# Side-chain changes in a minibinder for a Rhodopila nucleotidyltransferase

The target was the polymerase beta nucleotidyltransferase domain-containing protein of Rhodopila globiformis.

Target sequence: MGSSAELLQRFRRDAERLYPVRLDRAILFGSRARGDAREDSDWDIALFIADFDRGRESRPLNFLCADYRLRGLKVSAIGLPTNRHGVDPGLLKHIDHDGVSL

Starting binder: MSPERREELREEFGRLFLEYLMVLLDEDEESAKQHFSEKIAHYSPEDQKVLWEFFNERMKEPKQ

Backbone model:
Amino acid sequence: MGSSAELLQRFRRDAERLYPVRLDRAILFGSRARGDAREDSDWDIALFIADFDRGRESRPLNFLCADYRLRGLKVSAIGLPTNRHGVDPGLLKHIDHDGVSL
Amino acid sequence: MSPERREELREEFGRLFLEYLMVLLDEDEESAKQHFSEKIAHYSPEDQKVLWEFFNERMKEPKQ
């Protein structure tokens, strides 16, 4: 038990619980979203979280990712403010063009 | 400990670790660790040892 699809859905639910009411969207992007991923590719996920402060709030998210990597899902998740302020435009372009809602 | 019991504890640990992370986000590492300790106090000593093993495994940081 623990197919990638199941683990992704569990990850999405755990992230929502970690940032309750604040998690707006979880977007899979990158090679997994495009369909050109290799076997060892990360699962790139953008989490749009209201008022997210990457400097103060990323550590619990990083531990959650590490937990999922130990369970066999190589998730690479980043938290981003829902208003996109201060977010690298190149990253946003990848998310907007390739992204799939979880 | 049987493999079956160990797997049960791994599932329970997943929920306990999420609670740890929620407290870590809202407070600090000391408070979060205390919360985890309190939440597992009713398990047998053998089970608590395994739950701490899982906790310590998750808290390892890769060499940078």

All structures and outcomes here were predicted by computation, and none was measured.

## Step 1: L to I at position 21

Binder L21, in the first helix, had no assignable partners, because the starting design could not be placed reliably on the target. The change was expected to weaken binding. The placement stayed uncertain, though isoleucine's branch near the backbone generally suits a helix less well.

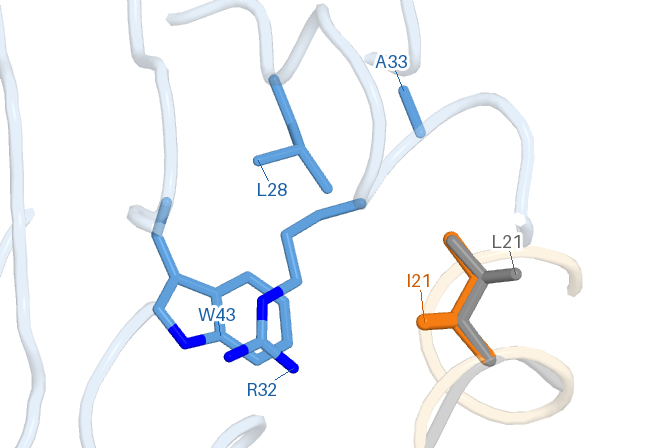
L to I at position 21 (old side chain gray, new orange) near target L28, R32, A33 and W43 (blue), with the old binder laid onto the new pose. Only one of the repeated predictions is pictured each time, with dashes for its possible hydrogen bonds; the text counts only contacts that most of the models share.

## Step 2: L to P at position 25

Binder L25, a turn further along, likewise had no known partners. The proline variant showed reduced predicted binding and still did not dock convincingly. Proline shortens the hydrophobic reach and cannot donate a backbone hydrogen bond, and either might have hurt.

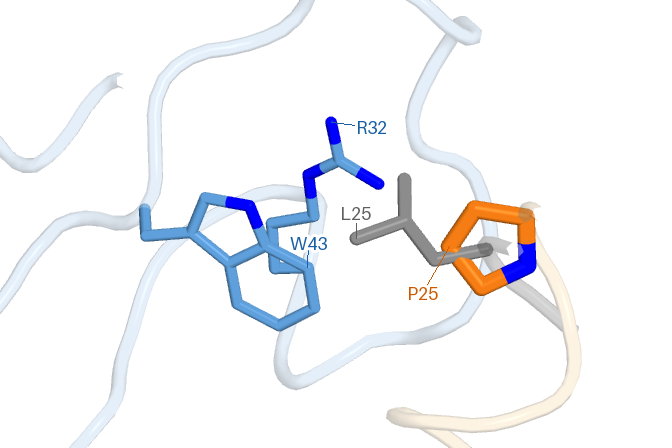
L to P at position 25 near target R32 and W43, with the old binder laid onto the new pose.

## Step 3: F to M at position 17

Binder F17 also lay in the first helix, with its contacts undefined. Predicted affinity following the change turned out lower. With no dependable pose, I could only suspect that flexible methionine was a poor substitute for a flat, rigid ring.

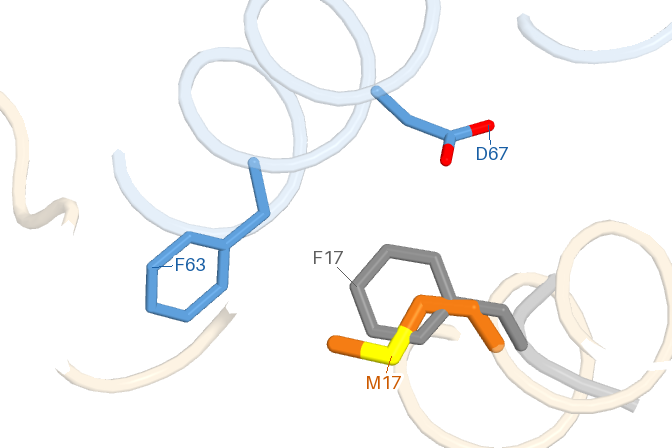
F to M at position 17, with target F63 and D67.

## Step 4: K to D at position 63

Binder K63 sat at the end of the third helix, again without assignable contacts. Reversing its charge was expected to improve binding, and this design became the baseline. The complex now had an interpretable pose, but D63 held no lasting contact in it. An acid may simply have suited this arginine-rich target better than a lysine.

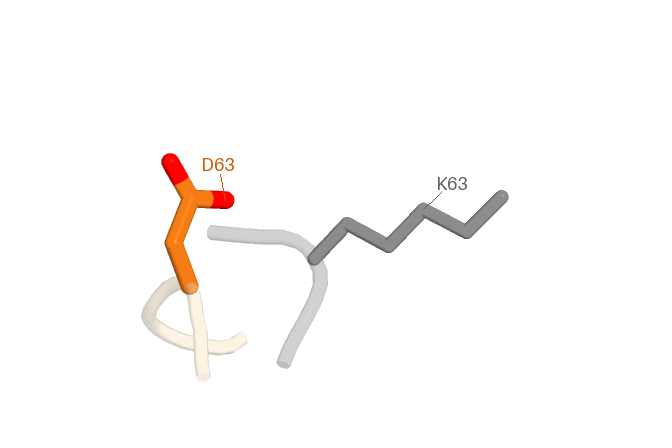
K to D at position 63, with no target residue near enough to draw.

## Step 5: L to A at position 25

In the new baseline, binder L25 nestled against target L18, Y19, E57 and P60. The alanine variant showed greatly reduced predicted binding, and the pose became unreliable. A methyl group probably could not fill this largely hydrophobic site. Together with the proline result, that argued for leucine's full length.

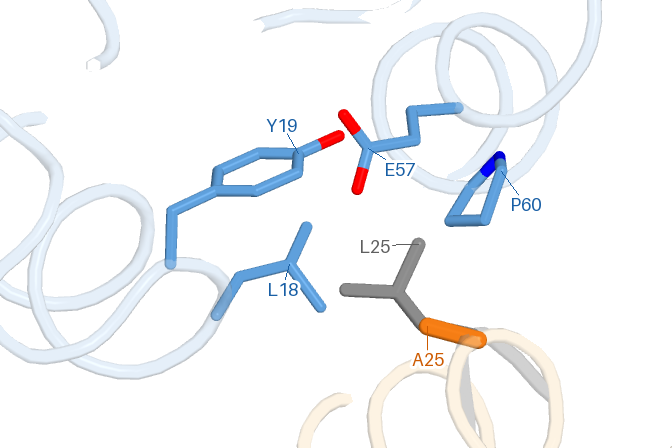
L to A at position 25 beside target L18, Y19, E57 and P60, with the variant laid onto the earlier pose.

## Step 6: F to W at position 17

Binder F17 rested against target F63 and D67. Predicted affinity following the change turned out much lower, and the binder no longer docked with any certainty. Since both a larger ring and a flexible chain had fared worse, the site seemed to favor phenylalanine's particular shape.

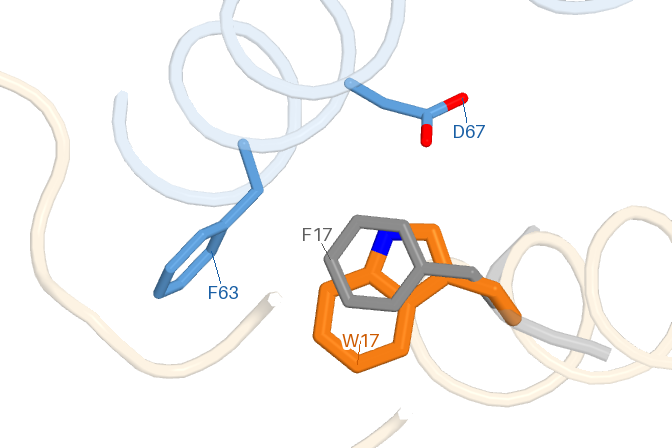
F to W at position 17, with target F63 and D67.

## Step 7: Y to F at position 20

Binder Y20, in the first helix, had no persistent contact with the target. Removing its hydroxyl was expected to improve binding greatly, and F20 joined D63 in the baseline. The new ring had no persistent contact either, so the interface offered no direct explanation. Perhaps the less polar ring settled better within the binder.

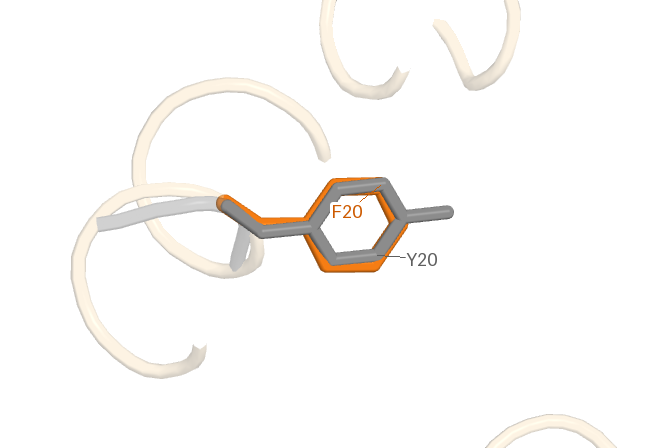
Y to F at position 20, with no target residue near enough to draw.

## Step 8: G to S at position 14

Binder G14, in the first helix, just grazed target R71. The serine variant showed essentially unchanged predicted binding, so glycine stayed. Serine did form a hydrogen bond to R71, but such a bond at the rim may gain little over those both groups can make with water.

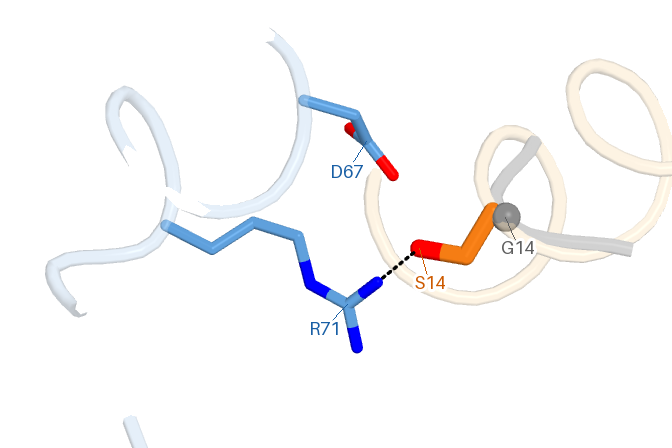
G to S at position 14, with target D67 and R71.

## Step 9: M to A at position 59 and P to V at position 62

In the binder's third helix, M59 leaned on target F63, while P62 had no regular partner. Predicted affinity following the two changes turned out higher, and both entered the baseline.

A59 only brushed target F63, whereas V62 lay against both N62 and F63. Binder F20 now reached F63 too, and target L18 exchanged its contact with binder M22 for one with L21. Binder R58 also came close to the like-charged target R71. The helices may have settled more snugly around F63, but neither change could be credited alone.

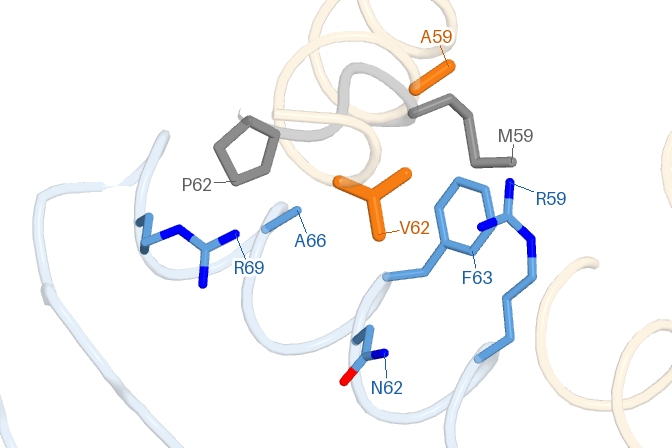
M to A at position 59 and P to V at position 62 near target R59, N62, F63, A66 and R69, with the old binder laid onto the new pose.

## Step 10: F to S at position 13

Binder F13, in the first helix, made only glancing contact with target D67. The change was expected to weaken binding sharply. Serine kept no firm contact, binder F20 came away from target F63, and binder E61 lost its salt bridge to target R69. These wider losses suggested that F13 braced the binder's own fold.

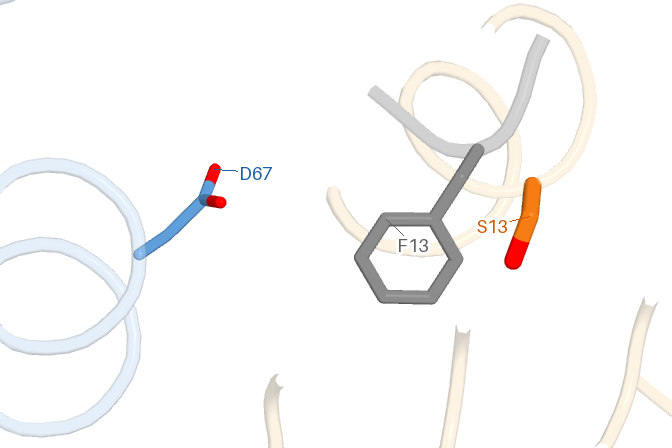
F to S at position 13, with target D67.

## Step 11: G to P at position 14

Binder G14 still lay just within reach of target R71. The proline variant showed about the same predicted binding and was not kept. Proline pressed against R71, while binder L21 left target L18 and binder R58 moved away from R71. Gains and losses may have cancelled, and as with serine, closer contact here brought no net benefit.

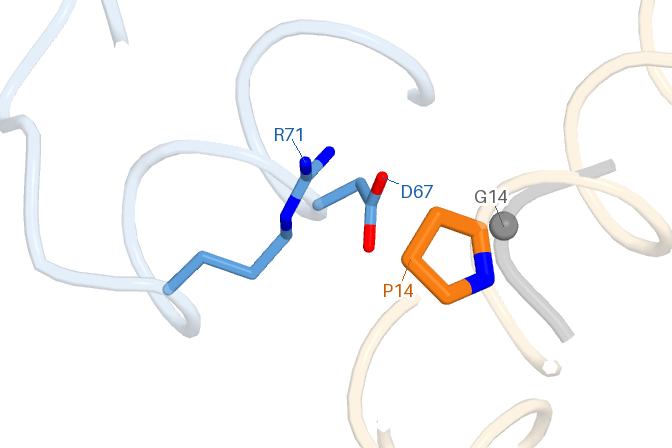
G to P at position 14, with target D67 and R71.

## Step 12: L to K at position 24 and A to D at position 59

Binder L24, in the first helix, covered target P60 and F63, and binder A59 lightly touched F63. Predicted affinity following this pair turned out far lower, with no trustworthy pose. Both changes put charge beside a hydrophobic patch, where shedding water would probably be costly, but their effects could not be separated.

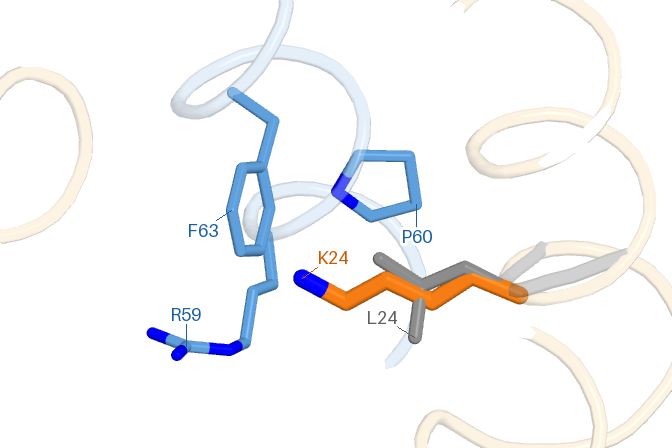
L to K at position 24, from the paired change, near target R59, P60 and F63, with the variant laid onto the earlier pose.

## Step 13: L to A at position 24

This time binder L24, the contact for target P60 and F63, was changed alone. The change was expected to leave binding about as it was, and the baseline kept leucine. Alanine only skimmed P60, but binder E29 in the second helix moved against target R59 and F63, and the backbone of binder L25 hydrogen-bonded to target R56. Those contacts may have compensated. Losing leucine was therefore unlikely to explain the previous step by itself.

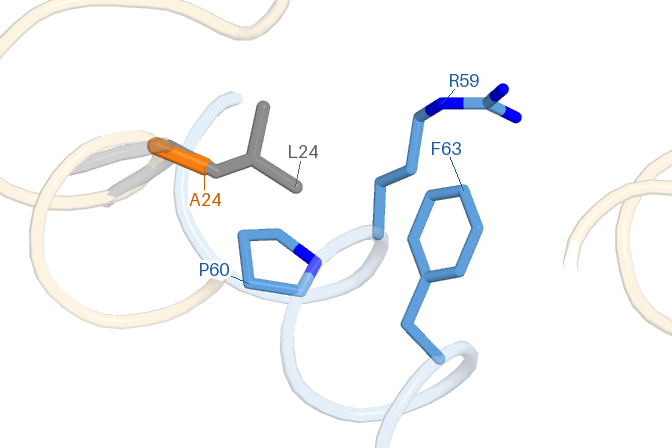
L to A at position 24, with target R59, P60 and F63.

## Step 14: A to S at position 59

Binder A59 sat at the fringe of target F63. The serine variant showed practically unchanged predicted binding, so alanine remained. Serine touched F63 just as lightly, suggesting room for a small, neutral polar group.

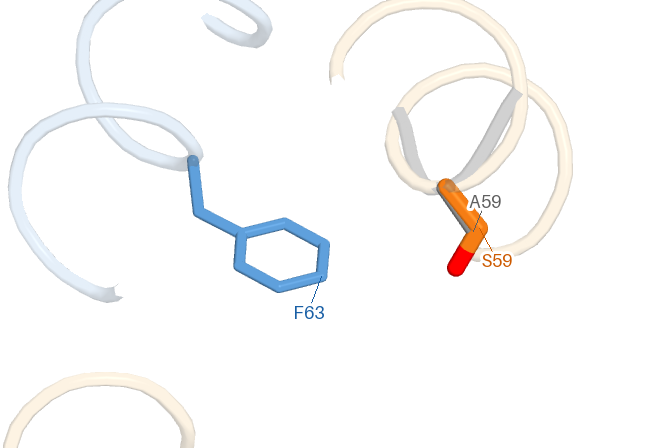
A to S at position 59, with target F63.

## Step 15: L to Q at position 21 and V to W at position 62

Binder L21 fitted among target L18, F63 and L64, and binder V62 met N62 and F63. Predicted affinity following the two changes turned out much lower, and the docking became uncertain. Glutamine brought a polar amide to an oily site, while tryptophan may have crowded the space valine filled. Either could have been responsible.

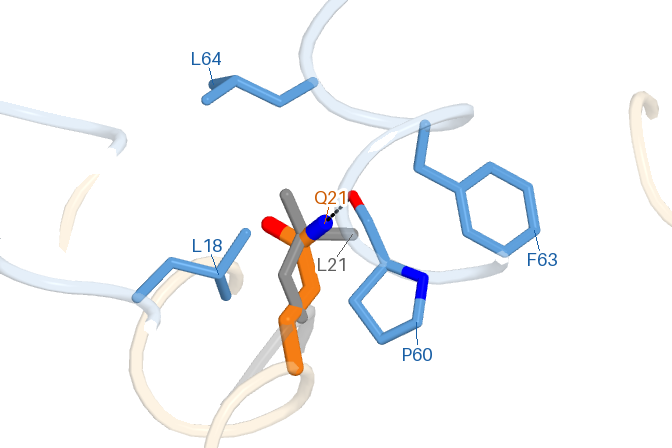
L to Q at position 21, from the paired change, with target L18, P60, F63 and L64.

## Step 16: R to L at position 58 and V to T at position 62

Binder R58, in the third helix, lay along target D67 and L70 and formed a salt bridge with D67, despite the nearby positive charge of R71. Binder V62 rested on target N62 and F63. The pair was expected to weaken binding severely.

L58 contacted target F63, A66, D67 and L70, T62 kept valine's partners, and binder E57 reached L70. However, the D67 salt bridge was gone, as was one between binder D63 and target R59. Binder F17 also left D67, and F20 left F63. The new packing apparently did not repay these losses, although threonine's added polarity could have shared the blame.

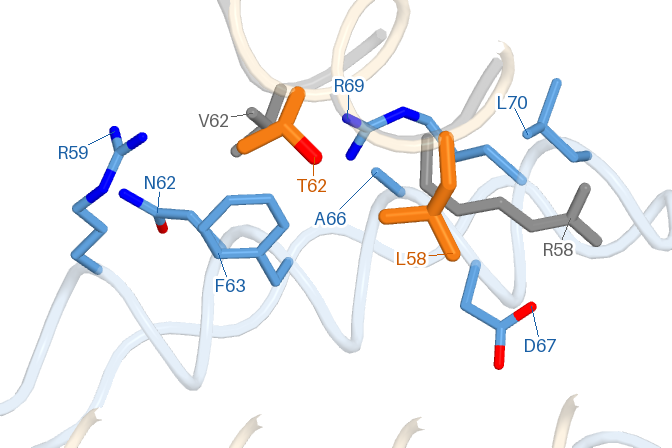
R to L at position 58 and V to T at position 62, with target R59, N62, F63, A66, D67, R69 and L70.

## What this target wanted

The best design was the baseline from step 9, carrying F20, A59, V62 and D63. It had a well-defined modelled interface and was predicted to bind far better than the start.

Final binder: MSPERREELREEFGRLFLEFLMVLLDEDEESAKQHFSEKIAHYSPEDQKVLWEFFNERAKEVDQ

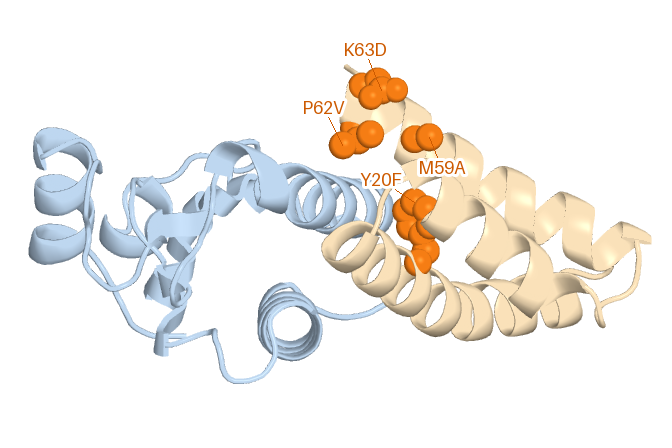
The final complex, with the target pale blue, the binder pale orange and the side chains that differ from the start as orange spheres.

The predictions favored a hydrophobic face centered on target F63, which binder F17, F20, L21, L24 and V62 surrounded. L21 and L25 extended that face over target L18, while binder L18 and M22 lay against target R17. The clearest preferences were phenylalanine at binder positions 13, 17 and 20 and leucine at 25, with leucine also ahead of isoleucine at 21. Position 14 accepted serine or proline, 24 accepted alanine, and 59 accepted serine.

Around this face, the favored design had complementary charges. Binder E29 and D63 paired with target R59, E61 with R69, and R58 with D67, although only position 63 was tested alone.

The predictions argued against shrinking F13 or L25 and against enlarging F17. On the less certain evidence of paired changes, they also discouraged charged or polar groups in the hydrophobic patch, a bulky residue at 62, and trading the R58 salt bridge for more packing.